# Single swaps in a minibinder against Endonuclease V

Target, Endonuclease V: MTRINCMPVETLSDKHLLAEYKEITRPFNKVEKRIQAHTMGDVSIPEHYVLGTGHETFFFDKLHYLYVRYRDLCEELLHRGVNINVEQFDEICEWIENTFVDTPYWNYWTPRPEDMYLNMARLVKRSNFDAAKAEALN

Starting binder: GEEEAKARARELLPQLIAAVRRDPDSPEADSLLHQTLLAFYPFIYRGKREEVKILREGLNEVAEIRSQ

Backbone model:
């Protein structure tokens, strides 16, 4: 499943930063296919940022936000000294702009504090926490 | 003021880490995690890199403790 964070890219671990960078282009590919098939009307887009079901489709009409975030992810990876194929990055950015800028799905979105909290709580690994919480509920 | 807000945000991290060490599963740890996010949110929004870096380091510590 594609994971798209909304915490600032600077707060992400190296692992989460790289994983999101590799995955964040998936919504663009899916929306392009749906535009070509005239099936965007079949998508149930959630009203708010969610974890789990609807997580990726929430972004299908917020492609401007995802594009800005994609660029932010690349910049932060470069800042941390991670090797990035800059030519490929530039080619993907050009494809995104040429394909989506004039579509109804090129919208911006500002994460709420509640959205960031949901994401942050997920990002802090809690294997022992989750197990103990389940036991406490029993 | 801003300096007072920074100090309050930074003071929450040691409290959060201590609570997570005592009991990673406690409602206290969850409450402090939420309070810490809210205290840092204005600095996240305004792009204050030093505060964001401090938050990142604190969250990494929380994640490390919880993975034990």
């Amino acid at each position: 499943m594609t994971r798209i964070n909304c915490m600032p890219v600077e707060t992400l671990s190296d692992k989460h930063l790289l994983a999101e960078y590799k995955e964040i282009t998936r919504p663009f590919n899916k929306v392009e296919k749906r535009i070509q098939a005239h099936t965007m009307g079949d998508v149930s887009i959630p009203e708010h940022y969610v974890l789990g079901t609807g997580h990726e489709t929430f972004f299908f009409d917020k492609l401007h936000y995802l594009y800005v975030r994609y660029r932010d992810l690349c910049e932060e990876l470069l800042h941390r000294g991670v090797n990035i194929n800059v030519e490929q990055f530039d080619e993907i950015c050009e494809w995104i702009e040429n394909t989506f800028v004039d579509t109804p799905y090129w919208n911006y979105w500002t994460p709420r504090p509640e959205d960031m909290y949901l994401n942050m709580a997920r990002l802090v690994k809690r294997s022992n926490f989750d197990a103990a919480k389940a036991e406490a509920l029993n | 003021g801003e300096e007072e807000a920074k100090a309050r945000a930074r003071e929450l991290l040691p409290q959060l880490i201590a609570a997570v060490r005592r009991d990673p599963d406690s409602p206290e740890a969850d409450s402090l995690l939420h309070q810490t996010l809210l205290a840092f949110y204005p600095f996240i929004y305004r792009g204050k890199r030093e505060e964001v870096k401090i938050l990142r380091e604190g969250l990494n510590e929380v994640a490390e403790i919880r993975s034990q």

All structures and outcomes here were computed, so the rankings reflect predictions and no measured affinities.

## Trial 1: Leu55→Val

The swap Leu55→Val, in the binder's helix 3, came out behind the starting design in the prediction. Leucine had only grazed the target's Met7, yet with valine the complex could not be modelled reliably. So light a contact hardly explains the result. Valine branches next to the backbone and is a poorer helix former, so the cost may have been to the helix itself. The starting sequence remained the working design.

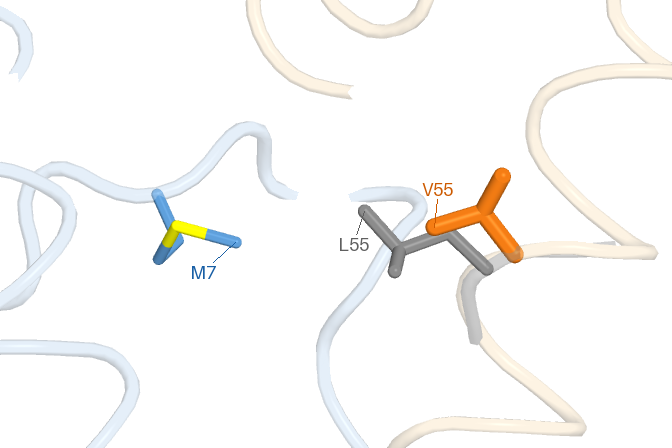
Leu55→Val near target Met7, with the variant laid onto the earlier pose, the old side chain in gray, the new one in orange and the target in blue. Dashes in these pictures mark polar contacts in a single prediction; the text follows the consensus of the predictions, so the two can differ.

## Trial 2: Asn60→Ser

Asn60→Ser, further along helix 3, left predicted binding about where it was and was not kept. Asparagine had brushed the target's Ser13, and the shorter serine found no lasting partner. That peripheral contact apparently counted for little.

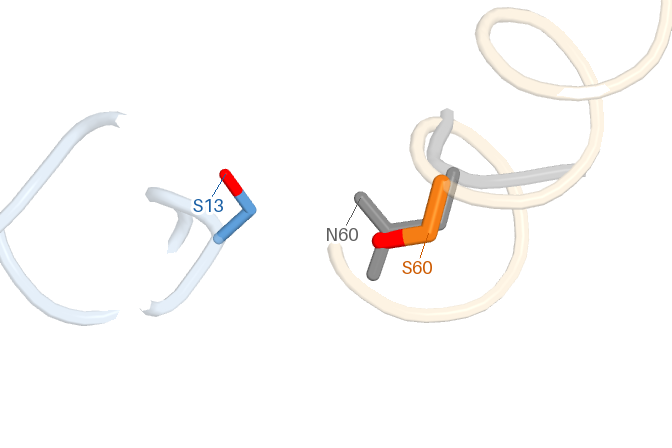
Asn60→Ser beside target Ser13.

## Trial 3: Arg56→Tyr

Arg56→Tyr, also in helix 3, gave a poorer predicted binder and was set aside. Arginine had packed against the target's Thr11 and Arg80 and formed a salt bridge with its Asp14, though at the price of sitting near the positive charge of Arg80. The tyrosine variant had no dependable placement, leaving no new contacts to read. A rigid, neutral ring was probably a poor substitute for a flexible chain with a charged tip.

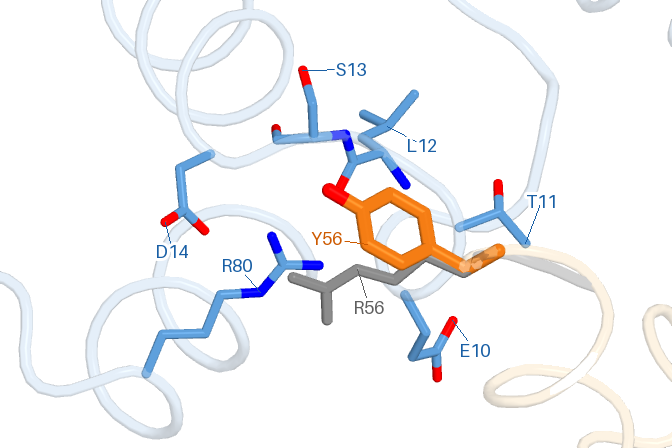
Arg56→Tyr, with the variant laid onto the earlier pose, among target residues Glu10 to Asp14 and Arg80.

## Trial 4: Leu37→Phe

With Leu37→Phe in helix 2, the binder was predicted to bind far more tightly. Leucine had rested on the target's Met7, Tyr117 and Met120. Phenylalanine kept Tyr117 and Met120, gave up Met7, and reached Pro113 and Met116 on the same target helix. The broad ring probably covered this hydrophobic surface more fully.

Elsewhere, the binder's Val52 picked up target Thr11, and its Arg56 gained packing against target Leu12 and a salt bridge to target Glu76. Binder Ile44 lost touch with target Met116. The variant became the working design.

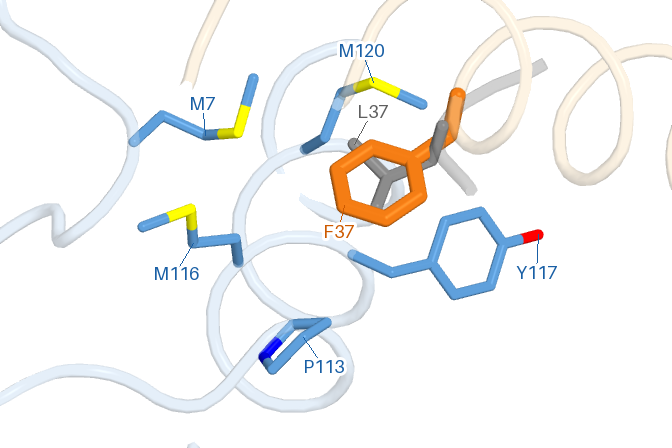
Leu37→Phe against target Met7, Pro113, Met116, Tyr117 and Met120.

## Trial 5: Leu59→Met

The calculation favored Leu59→Met, in helix 3. Leucine had lain against the target's Met120 and Val124, and methionine held both while adding Leu123. Its longer, unbranched chain seems to have reached further across this nonpolar patch. The binder's Arg66 also gained a backbone hydrogen bond to target Arg126, while its Arg56 lost the salt bridge to target Glu76. Met59 was carried forward alongside Phe37.

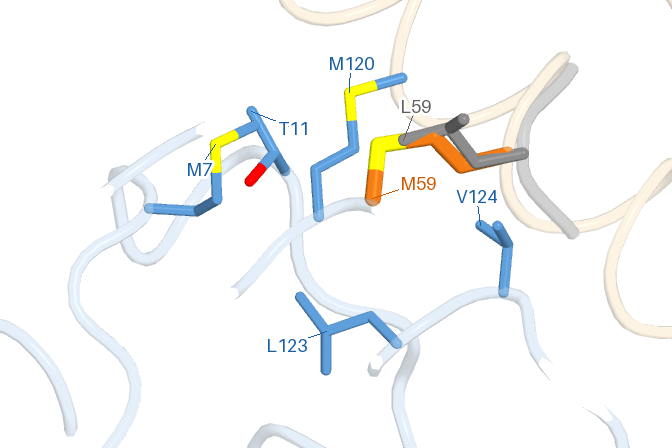
Leu59→Met with target Met7, Thr11, Met120, Leu123 and Val124.

## Trial 6: Arg56→Leu

Arg56→Leu, in helix 3, came out far behind the working design in the prediction. Leucine still met the target's Thr11, but lost the Asp14 salt bridge and the packing against Arg80, and lay instead against Phe129 and Ala134 as the binder moved.

In that new pose, binder His34 hydrogen-bonded to target Glu114, but binder Leu33 left target Ala121 and Val124, and binder Phe37 left target Pro113. Together with the tyrosine result, this suggested that arginine's reach and polar tip helped hold the binder in register. Arg56 stayed.

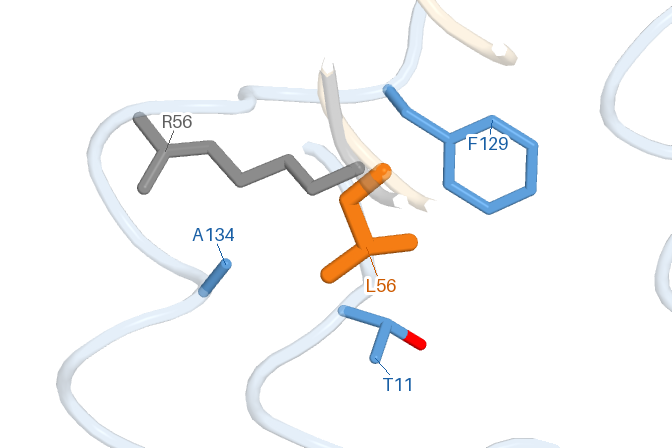
Arg56→Leu, with the old binder laid onto the new pose, near target Thr11, Phe129 and Ala134.

## Trial 7: Asp25→Gln

The loop swap Asp25→Gln ranked about level with the working design and was not adopted. Aspartate had formed a salt bridge with the target's Arg126, whereas neutral glutamine made no persistent contact. The binder's Ser67 came to rest against that arginine, and its Arg66 lost the backbone hydrogen bond to it. Either these polar interactions were worth little, as is common where water competes for them, or the new packing offset their loss.

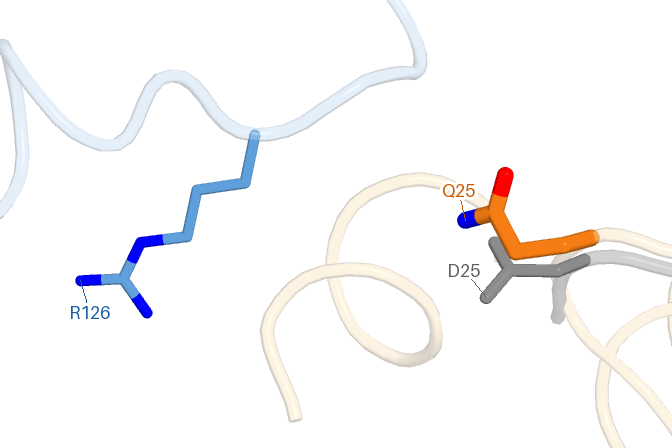
Asp25→Gln beside target Arg126.

## Trial 8: Arg66→Leu

Arg66→Leu, near the end of helix 3, was strongly disfavored by the calculation. The backbone hydrogen bond to the target's Arg126 disappeared, and leucine settled against target Val124. Binder Met59 lost its contact with target Leu123, although binder Arg56 regained the salt bridge to target Glu76.

The same hydrogen bond had vanished harmlessly in the previous trial, so it was an unlikely explanation. The branched leucine may instead have disturbed the packing around Met59. The working design was unchanged.

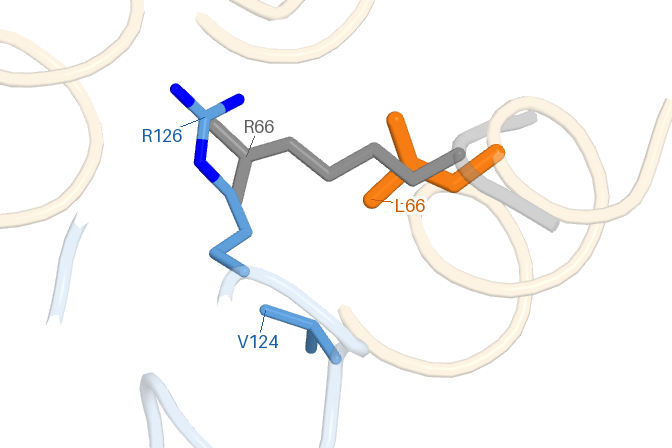
Arg66→Leu, with the old binder laid onto the new pose, beside target Val124 and Arg126.

## Trial 9: Tyr41→Asn

Tyr41→Asn, in helix 2, made a much poorer predicted binder and was dropped. The tyrosine ring had packed against the target's Pro113 and Met116, which the small, polar asparagine scarcely reached. Proline and methionine both pair well with aromatic rings, and uncovering them was the likely cost. A renewed salt bridge between binder Arg56 and target Glu76 did not make up for it.

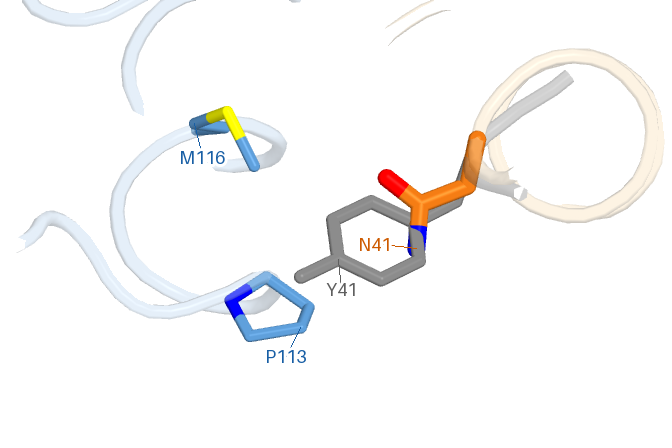
Tyr41→Asn facing target Pro113 and Met116.

## Trial 10: His34→Glu

After His34→Glu in helix 2, the binder was predicted to bind more weakly. Both side chains packed against the target's Tyr117, so the contacts did not account for the difference. Histidine's ring may simply be a better neighbor for tyrosine than a carboxylate, which prefers to stay hydrated. His34 was retained.

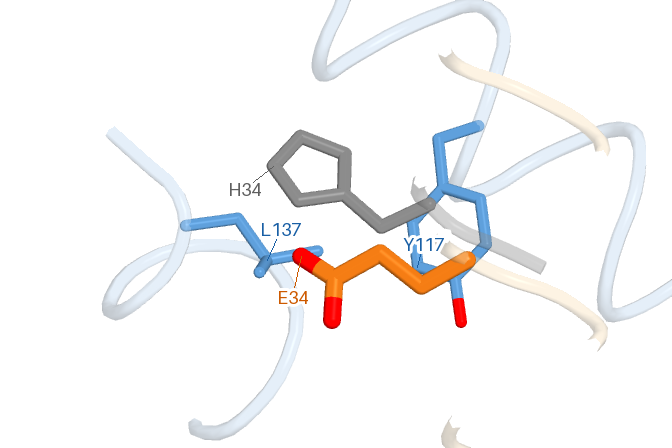
His34→Glu with target Tyr117 and Leu137.

## Trial 11: Val52→Ala

Val52→Ala, in helix 3, came out far ahead in the prediction. Alanine sat against the target's Glu10 just as valine had, and the gains appeared around it. Binder Ile44 reached target Thr11, binder Arg49 packed against target His79, and binder Arg56 formed a hydrogen bond to the backbone of target Glu10.

The smaller side chain plausibly let the helix settle closer, bringing its neighbors within reach of their partners. Alanine's strong helical preference may have helped too. Ala52 joined Phe37 and Met59 in the working design.

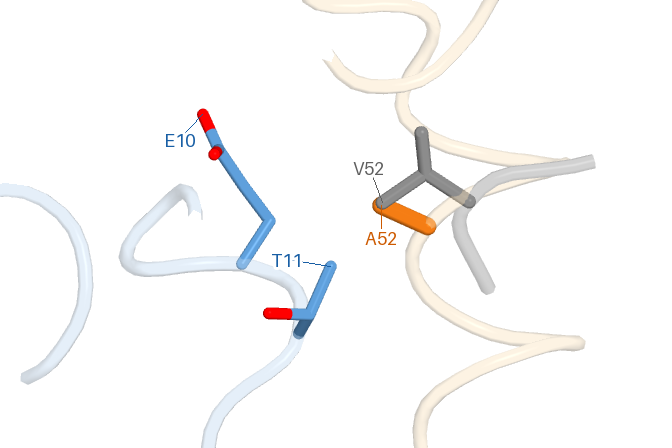
Val52→Ala beside target Glu10 and Thr11.

## Trial 12: Arg66→Met

Arg66→Met, in helix 3, made no appreciable difference to predicted binding. Methionine gave up the backbone hydrogen bond to the target's Arg126 and leaned on its Lys125 instead. Neither that bond nor the positive charge therefore seemed essential. Arginine and methionine share a long, flexible stem that leucine lacks, which might explain the contrast, though leucine was tried before Ala52 was in place. The working design kept Arg66.

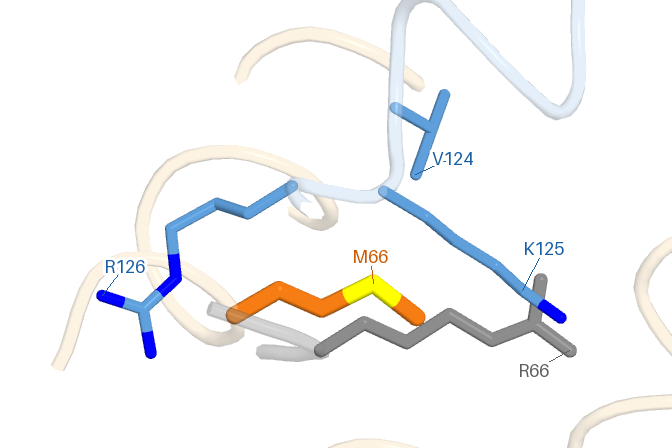
Arg66→Met near target Val124, Lys125 and Arg126.

## Trial 13: Ile44→Val

The calculation was essentially indifferent to Ile44→Val, in helix 2. Isoleucine had contacted the target's Met7, Pro8 and Thr11, and valine, a carbon shorter, kept Pro8 and Thr11. Meanwhile binder Leu55 gained packing against target Met120, and binder Leu33 lost target Tyr117. Either branched hydrophobic residue seemed adequate here, and Ile44 stayed.

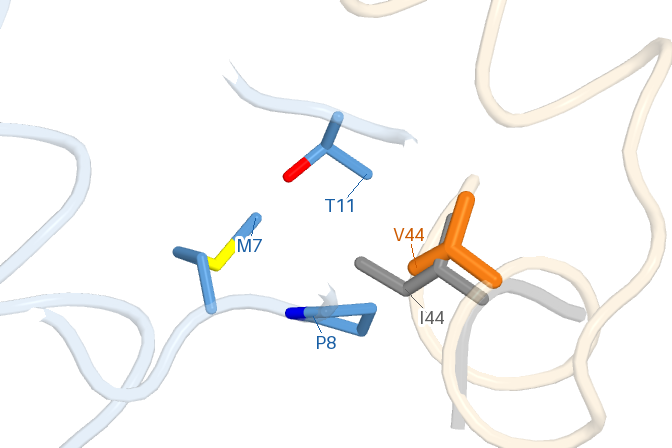
Ile44→Val against target Met7, Pro8 and Thr11.

## Trial 14: Leu55→Pro

Leu55→Pro, within helix 3, was predicted to bind far more weakly and was discarded. Leucine had made only glancing contact with the target's Met7, Thr11 and Met120. Proline packed against Thr11, but the whole binder shifted. Its Ile44 lost target Pro8, and its Arg56 lost both target Leu12 and the hydrogen bond to the target's Glu10 backbone. A salt bridge appeared between binder Asp30 and target Lys125.

Proline lacks the amide hydrogen that a helix needs. As with valine at this position, the likeliest trouble was a less stable helix beneath the contacting residues.

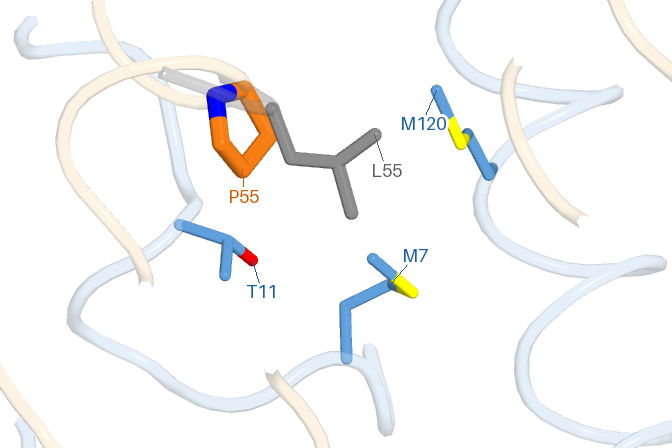
Leu55→Pro with target Met7, Thr11 and Met120.

## Trial 15: Phe37→Glu

Phe37→Glu, in helix 2, fell far behind in the prediction and was not kept. In the working design, the ring lay among the target's Met7, Pro113, Met116, Tyr117 and Met120. With glutamate, no trustworthy arrangement of the complex emerged. Presumably the swap both removed the ring's packing and presented a charge to a largely nonpolar surface, where shedding its water would be costly.

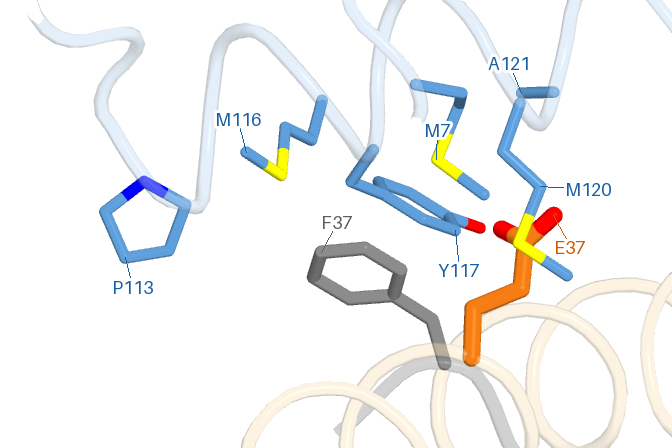
Phe37→Glu, with the variant laid onto the earlier pose, among target Met7, Pro113, Met116, Tyr117, Met120 and Ala121.

## Trial 16: Phe37→Tyr

Phe37→Tyr, at the same helix 2 position, was disfavored by the calculation. Tyrosine still packed against the target's Met116, Tyr117 and Met120, but lost Met7 and traded packing against Pro113 for a hydrogen bond to its backbone. Binder Arg66 also gained packing against target Arg126. The new bond probably failed to repay the cost of burying a hydroxyl and altering the ring's fit. Phe37 remained.

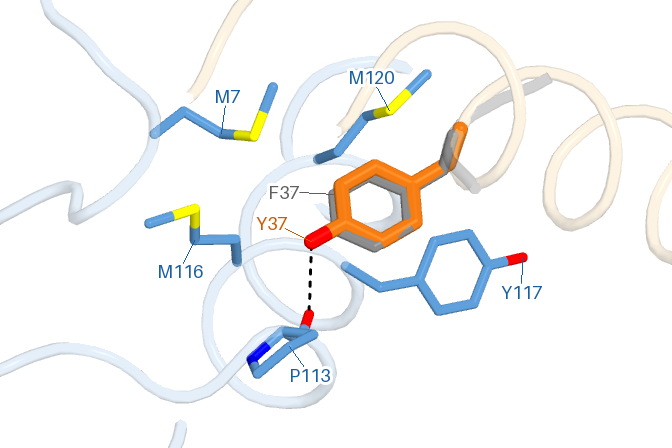
Phe37→Tyr against target Met7, Pro113, Met116, Tyr117 and Met120.

## Trial 17: Val62→Arg

Val62→Arg, in helix 3, produced a far poorer predicted binder. Valine had sat against the target's Val124, whereas arginine only skimmed its Ala131 in a displaced pose. The binder's Leu16 and Val20 now met target Val124 and Lys125, respectively, and its Arg21 hydrogen-bonded to target Asn128.

In exchange, binder Arg49 lost a hydrogen bond to target His79, and binder Arg56 lost its hold on the target's Glu10 backbone and Leu12. A long, charged side chain apparently could not be accommodated at this small hydrophobic contact. The swap was not carried forward.

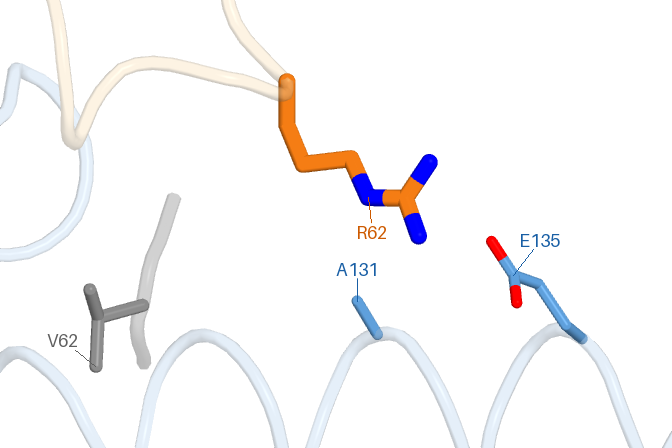
Val62→Arg, with the old binder laid onto the new pose, near target Ala131 and Glu135.

## The best design of the series

The top-ranked variant carried Leu37→Phe, Val52→Ala and Leu59→Met. It was predicted to bind far more tightly than the start, and its interface was modelled with confidence.

Final binder: GEEEAKARARELLPQLIAAVRRDPDSPEADSLLHQTFLAFYPFIYRGKREEAKILREGMNEVAEIRSQ

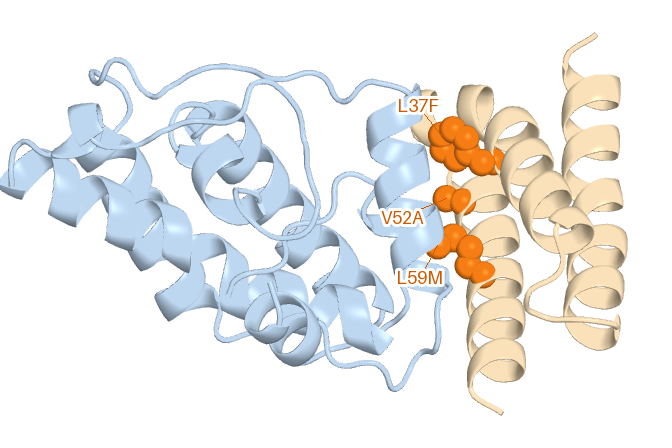
The whole final complex, with the target in pale blue, the binder in pale orange and the side chains that differ from the start as orange spheres.

## What this target wants from a binder

The predictions favored hydrophobic cover for the target helix running from Pro113 to Val124. On the binder's helix 2, Phe37 was central, outranking leucine, tyrosine and glutamate. Tyr41 did much better than asparagine against target Pro113 and Met116, and His34 did better than glutamate against target Tyr117. On helix 3, methionine was preferred to leucine at position 59, and compact, nonpolar Val62 suited target Val124. Binder Leu33 and Ala63 also lined this surface but were never varied.

Around the target's Glu10 to Ser13 and Glu76 to Arg80, the predictions favored a small residue flanked by long, positive ones: the binder's Ala52 between Arg49 and Arg56. Both replacements for Arg56 fell behind, while the case for Arg49 rested only on its modelled bonds to target Glu76 and His79. There was more freedom elsewhere in the binder, where Gln25, Val44, Ser60 and Met66 were each tolerated.

The calculation argued against charge at binder positions 37 and 62, a small polar residue at 41, a neutral hydrophobic one at 56 and leucine at 66. It also disfavored poor helix formers at 55, even though leucine there made little contact with the target.